Researcher: How does the starting design, an 84-residue minibinder, sit on its target, the glycine cleavage system H protein?

Target: MNTPKELRYTKEHEWVRVEGENVRIGITDYAQSELGDIVFVELPEVGAEVTANEPFGSVESVKTVSELYAPISGTVVEVNEALNDHPEYVNESPYDKAWMIVVKPNDLSEIDNLLTAEQYEAMINEG

Starting design: SQEEYEEFAREALEELKKVLAFAKKIPIDKLSKSELKELKEILFNAANLARKIGRKVRDKELRREFDRVYEELLEIMREVYDRL

Here is the predicted structure of the unmutated complex.
């Protein structure tokens, strides 16, 4: 499983990349492997407010539907619309092509509450 | 407009129902792996389309028809996956 060291992670298998004042969010390689082939991704619109630990969207695989939980509170400033026509990018390129939203956080220091790559790897190997 | 969108959606639903009906007639247990992969791609594209269109439909009965077609396509896909 690929777990880039520069990212922060949630217990719900979202990754976070800090990009200046904003954060980029997607799901991990582990999450996509557990879900299987992704058929549909539902994401919010630009301008939507997201709240830490609350759903912001969903992914639907052949097997199941999983909610996407916001790692941090803020305003959605970008949405990856390529996932409408290419949900398979979630399986193929979870950290590059399949970023889901970019958020301008209300408080960037909330990133300190998230797991490091080492903590996330320990969590997924424990279960 | 929403009316124009739902007219488009009704036409798309009829095409998706044809794909579903065709897929239901295929003897999946007798397909080669190459044929299974082709069927998987057809079903994947149909399921994605059914979901994308259906999620934007506001007429409740039309939306339910899309939901049913989506779920039936997924059921067939699961059978295909079991043989791959």
């Amino acid at each position: 499983m690929n777990t880039p060291k520069e990212l922060r992670y949630t217990k719900e298998h979202e990754w976070v990349r800090v990009e200046g004042e904003n954060v980029r969010i997607g799901i991990t390689d582990y999450a996509q492997s557990e879900l299987g082939d992704i058929v549909f991704v539902e994401l919010p619109e630009v301008g939507a407010e997201v709240t830490a630990n609350e759903p912001f969207g969903s992914v639907e695989s052949v097997k199941t539907v999983s909610e996407l939980y916001a790692p941090i509170s803020g305003t959605v400033v970008e949405v990856n619309e390529a996932l409408n026509d290419h949900p398979e990018y979630v399986n193929e390129s979870p950290y590059d092509k399949a970023w889901m939203i970019v958020v301008k956080p209300n408080d960037l220091s909330e990133i300190d509450n998230l797991l490091t790559a080492e903590q996330y790897e320990a969590m997924i190997n424990e279960g | 407009s929403q009316e124009e969108y739902e007219e488009f959606a009704r036409e798309a639903l009829e095409e998706l129902k044809k794909v579903l009906a065709f897929a239901k007639k295929i003897p999946i247990d007798k397909l080669s792996k190459s044929e299974l992969k082709e069927l998987k791609e057809i079903l994947f594209n149909a399921a994605n389309l059914a979901r994308k269109i259906g999620r934007k439909v506001r007429d409740k009965e039309l939306r339910r028809e899309f939901d049913r077609v989506y779920e039936e396509l997924l059921e067939i896909m699961r059978e295909v996956y079991d043989r791959l």

Modeller: Every structure and binding outcome here comes from prediction, not measurement. The binder lays two helices across target strand residues V39 and F40, which have acidic neighbours. On helix 2, F44 rests against target I38, V39 and P87, and N48 hydrogen bonds to the V39 backbone. Binder R51, K52 and R55 form salt bridges with target E60, D85 and E42, respectively. On helix 3, Y70 hydrogen bonds to target E60 and Y81 to target D37, while M77 and R78 meet the target loop at V62. This design is our first template, the one to which substitutions are applied.

Researcher: What does K52L+R55D do?

Modeller: It underperforms badly in silico. Both original side chains lie against target F40 and pair with acids. Leucine cannot form a salt bridge, and aspartate would put a negative charge near target E42. The variant cannot be placed reliably, so the charge explanation is an inference, and neither substitution can be singled out.

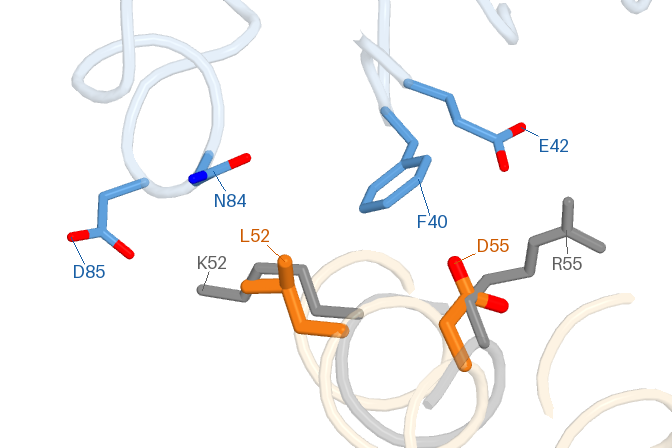
K52L+R55D near target F40, E42, N84 and D85, with old side chains in gray, new ones in orange and target residues in blue. The close-ups each come from a single predicted structure, whose polar contacts are dashed; the text counts only contacts that most of the models share.

Researcher: And F44G+A47T?

Modeller: That variant ranks lower. Threonine makes fuller contact with target V39 than alanine does, but glycine gives up the ring's contacts with target I38, V39 and P87. Binder Y81 also loses its hydrogen bond to target D37. Those losses, perhaps with glycine's tendency to loosen helices, may outweigh the gain.

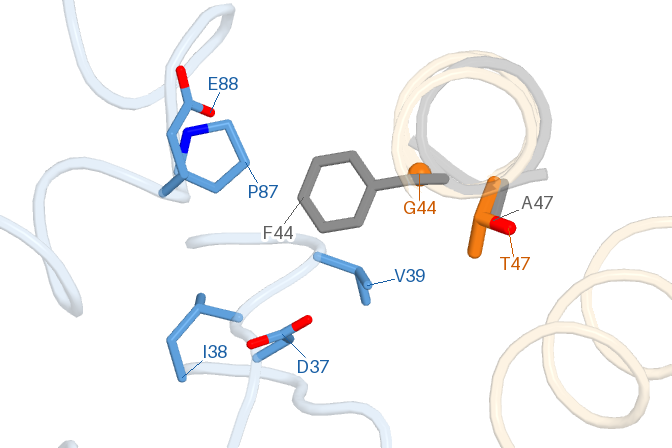
F44G+A47T beside target D37, I38, V39 and P87.

Researcher: What about R55K?

Modeller: The ranking is about the same. Lysine keeps arginine's contact with target F40 and its salt bridge to E42, as suits another long, positive side chain. The template stays as it is.

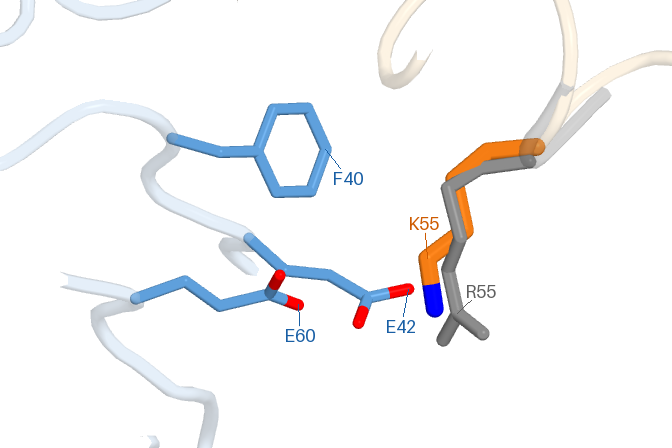
R55K with target F40, E42 and E60.

Researcher: How does R55K+Y81V fare?

Modeller: It outperforms the template in silico and replaces it. Since R55K alone is neutral, Y81V probably supplies the gain. Valine only grazes target D37, giving up tyrosine's hydrogen bond there and its contact with target V62, while binder L74 now reaches target V39. The smaller residue may let helix 3 settle differently.

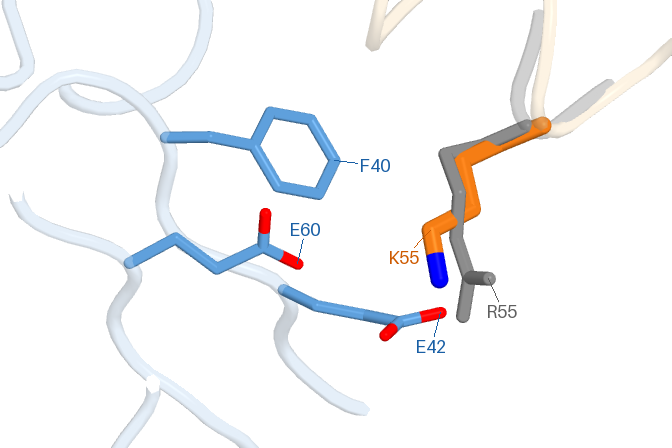
The R55K substitution of R55K+Y81V, with target F40, E42 and E60.

Researcher: What happens with L74F?

Modeller: The predicted effect is strongly negative. Leucine sits against target V39, whereas the phenylalanine variant has no dependable binding arrangement. A rigid ring may be too bulky for the space between helix and strand.

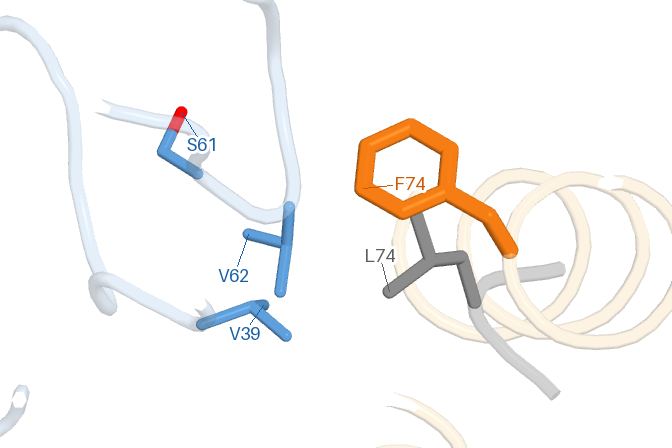
L74F near target V39, S61 and V62.

Researcher: And F44L?

Modeller: This ranks higher and becomes the template. Leucine only brushes target D37, I38, V39 and V62, in place of the ring's firmer contacts. Elsewhere, binder K40 gains contact with target D37 and binder Y70 with target V39, though L74 loses its own contact with V39. The benefit may come from how the neighbours settle around a smaller side chain.

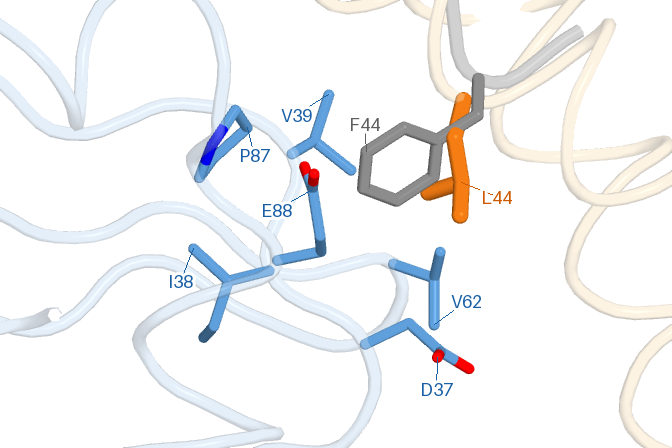
F44L among target D37, I38, V39, V62 and P87.

Researcher: What is the effect of K55F+M77W?

Modeller: It ranks far lower. In the template, K55 pairs with target E42 and M77 lies against target V62, but the variant has no trustworthy placement. Losing the charge, crowding the loop with tryptophan, or both could be responsible.

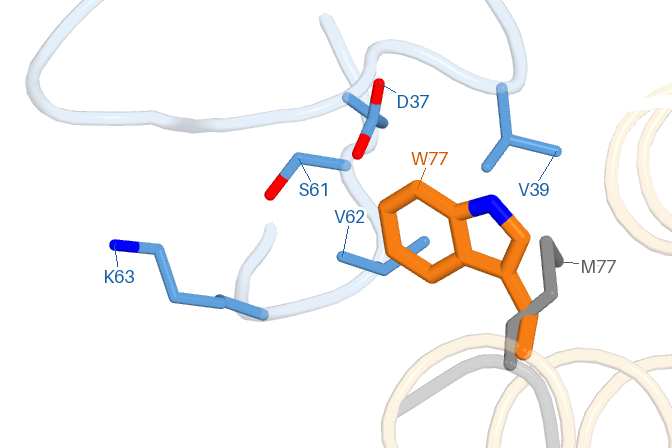
M77W laid onto the earlier design's pose, near target D37, V39, S61, V62 and K63.

Researcher: How about K55R+F66Y?

Modeller: The predicted effect is neutral, so neither is kept. Arginine stays against target F40, here without the salt bridge to E42. Binder position 66 makes no consistent target contact with either ring.

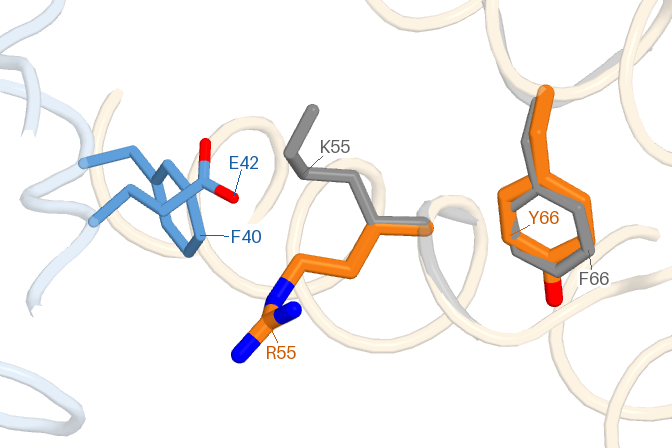
K55R+F66Y with target F40 and E42.

Researcher: What does Y70K do?

Modeller: It underperforms by a wide margin in silico. Tyrosine does two jobs, touching target V39 and hydrogen bonding to target E60. Lysine could in principle pair with that acid, yet no reliable complex emerges. This suggests that a complementary charge cannot replace the ring's shape and precisely placed hydroxyl.

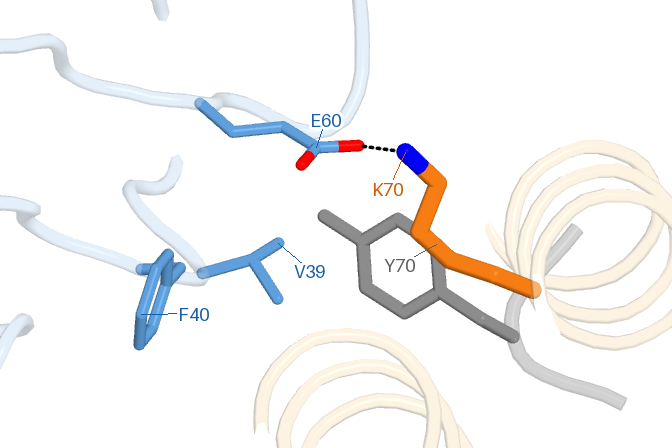
Y70K beside target V39, F40 and E60.

Researcher: And N48S?

Modeller: It ranks lower. In this template, asparagine hydrogen bonds to the target backbone at both V39 and N84 and touches P87. The shorter serine engages only V39, and binder K52 loses its contact with target F40 and its bond to the N84 backbone. The amide appears to tie the target's strand and helix to one point on the binder.

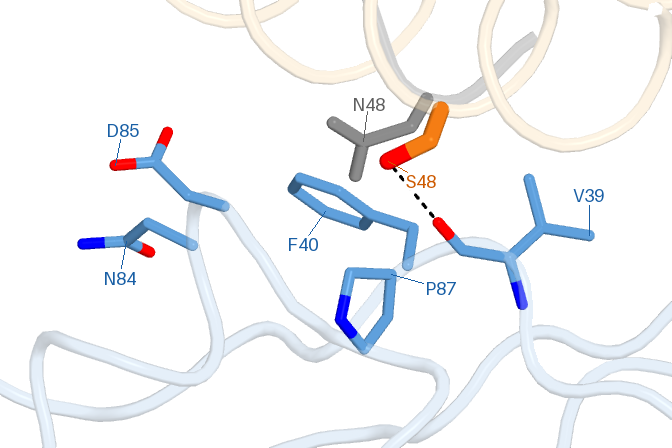
N48S with target V39, F40, N84 and P87.

Researcher: What about K55R by itself?

Modeller: It comes out level with the template, and lysine stays. Both residues touch target F40 and pair with E42, so they look interchangeable here.

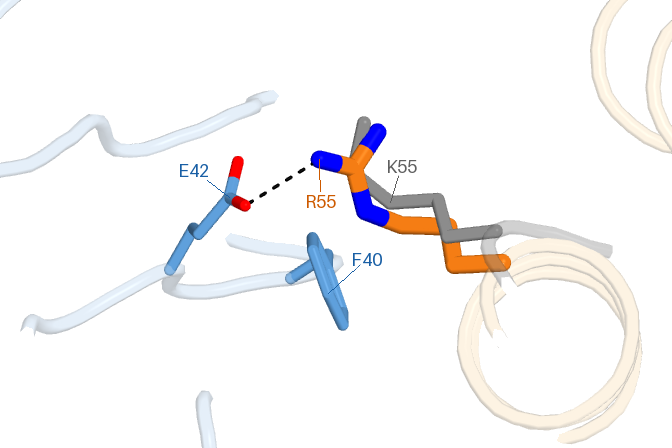
K55R beside target F40 and E42.

Researcher: How does K40L+R51H compare?

Modeller: The predicted effect is large and negative. Binder K40 and R51 form salt bridges with target D37 and E60, which neither leucine nor a mostly uncharged histidine is likely to replace. The variant's position on the target is uncertain, and the two losses cannot be weighed separately.

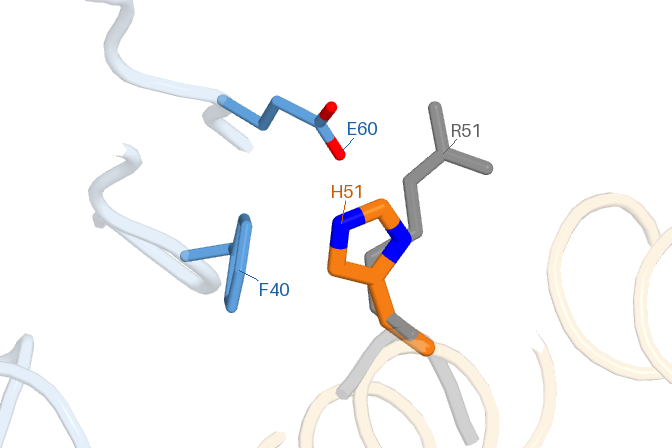
The R51H substitution of K40L+R51H, with target F40 and E60.

Researcher: And V81A?

Modeller: The ranking hardly moves, and valine is retained. Alanine drops the faint contact with target D37, while binder L74 regains target V39. Once position 81 is small, it seems to contribute little directly.

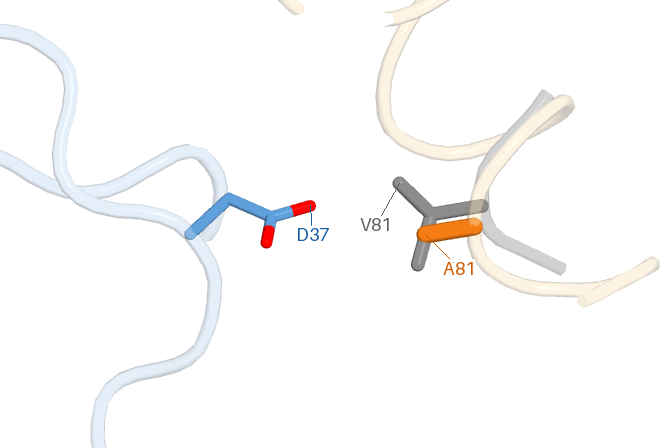
V81A near target D37.

Researcher: What happens with N48H?

Modeller: It underperforms in silico. Histidine keeps the bonds to the target backbone at V39 and N84 and the contact with P87, so its own contacts do not explain the drop. However, binder K52 again loses target F40 and its bond to N84, suggesting that the ring disturbs its neighbour.

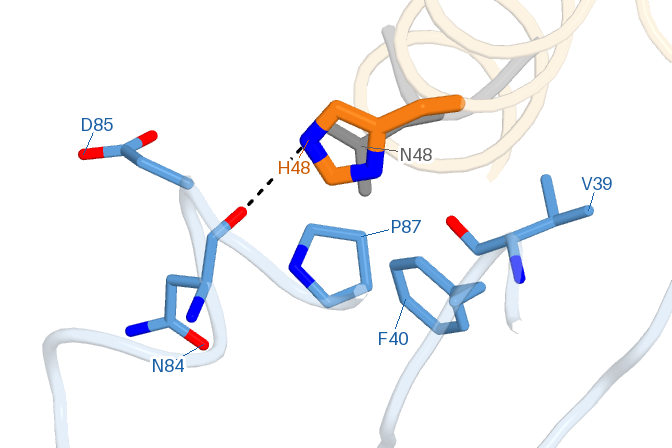
N48H with target V39, F40, N84 and P87.

Researcher: And N48F?

Modeller: This too ranks lower. Phenylalanine lies against target N84, D85 and P87 but cannot make asparagine's hydrogen bonds. As with serine and histidine, binder K52 loses its bond to the target N84 backbone. Asparagine may therefore be favored both for its own bonds and for accommodating K52.

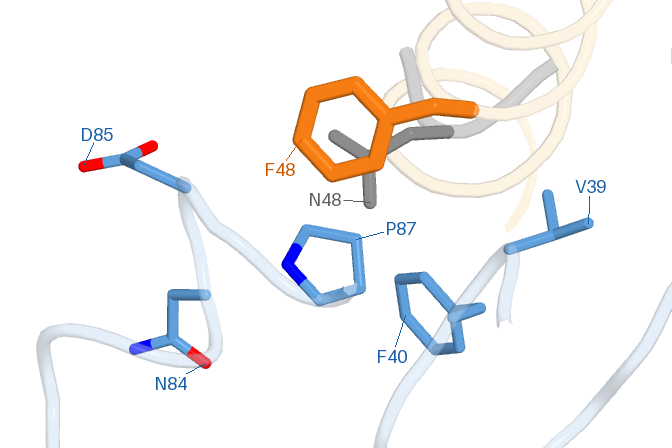
N48F beside target V39, N84, D85 and P87.

Researcher: What does L44R do?

Modeller: The predicted effect is positive, and the variant becomes the template. Where leucine makes only glancing contacts, arginine forms a salt bridge with target D37, hydrogen bonds to the I38 backbone and touches E88. Binder L74 and M77 also gain contact with target V39. A long, positive hydrogen bond donor seems well matched to this acidic edge.

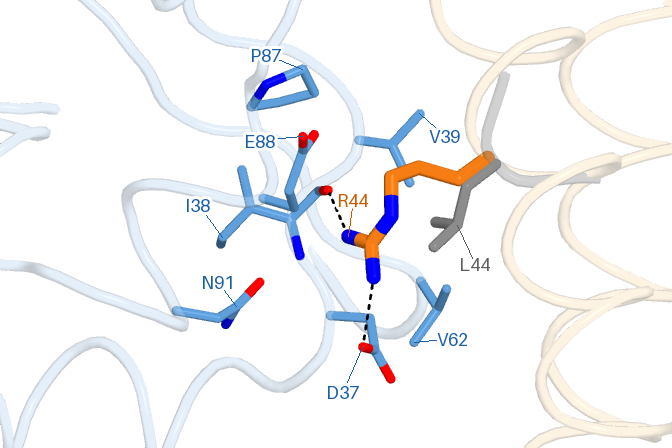
L44R among target D37, I38, V39 and E88.

Researcher: How about R44N?

Modeller: It ranks lower. Asparagine keeps the bond to the target I38 backbone and touches V39, but loses the D37 salt bridge and the E88 contact. Arginine's charge and reach apparently add something beyond the backbone bond.

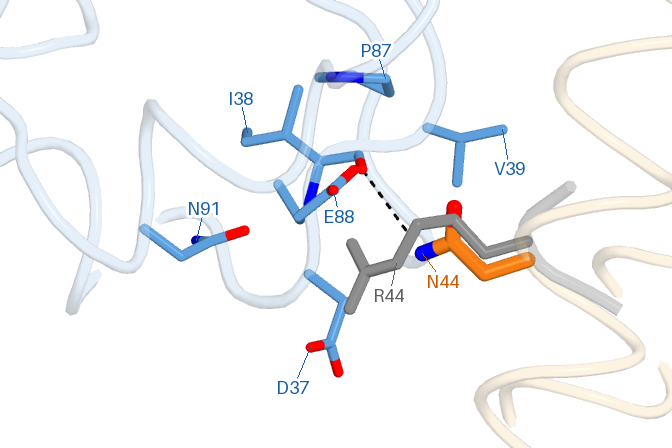
R44N with target D37, I38, V39 and E88.

Researcher: And R51F?

Modeller: It underperforms heavily in silico. The ring touches target F40 and E60, but the salt bridge to E60 is gone, and binder Y70 loses target V39. New contacts from binder R44 to target D37 and N91 do not compensate. Covering an acid with a nonpolar ring while removing its partner charge is a plausible cost.

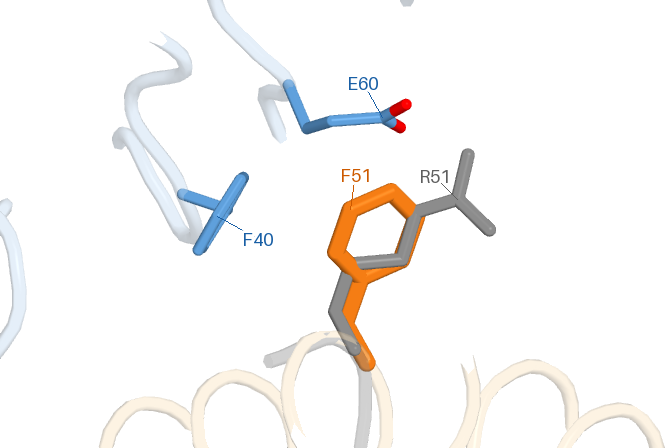
R51F beside target F40 and E60.

Researcher: Which design comes out best overall?

Modeller: The one carrying F44R+R55K+Y81V, which ranks far higher than the start and has a confidently predicted interface.

Final design: SQEEYEEFAREALEELKKVLAFAKKIPIDKLSKSELKELKEILRNAANLARKIGKKVRDKELRREFDRVYEELLEIMREVVDRL

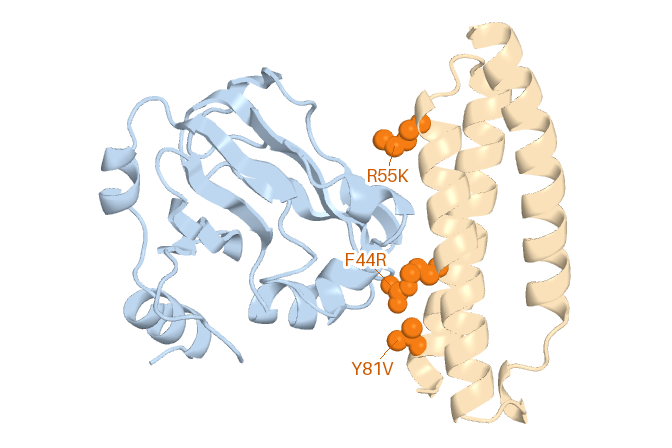
The whole final complex, with the target in pale blue, the binder in pale orange and the side chains of F44R+R55K+Y81V as orange spheres.

Researcher: So what does this target want from a binder?

Modeller: The predictions favor long, positive side chains along helix 2: K40 and R44 for target D37, R51 for target E60, and K52 for target D85. R51 and K52 also cover target F40, as does either lysine or arginine at 55, whose salt bridge to target E42 comes and goes. At binder position 48 they favor asparagine, spanning the target backbone between V39 and N84.

On helix 3, they favor Y70 linking target V39 and E60, nonpolar L74 and M77 over V39, and a small residue at 81. Binder R78 bonds to the target V62 backbone, though no variant tests it.

They argue against removing the positive charges that face the acids, replacing N48, or putting lysine at 70 or phenylalanine at 74. Every variant that adds an aromatic ring at the interface ranks lower, so the modelled preference is for matched charges and backbone hydrogen bonds around a closely fitted nonpolar centre.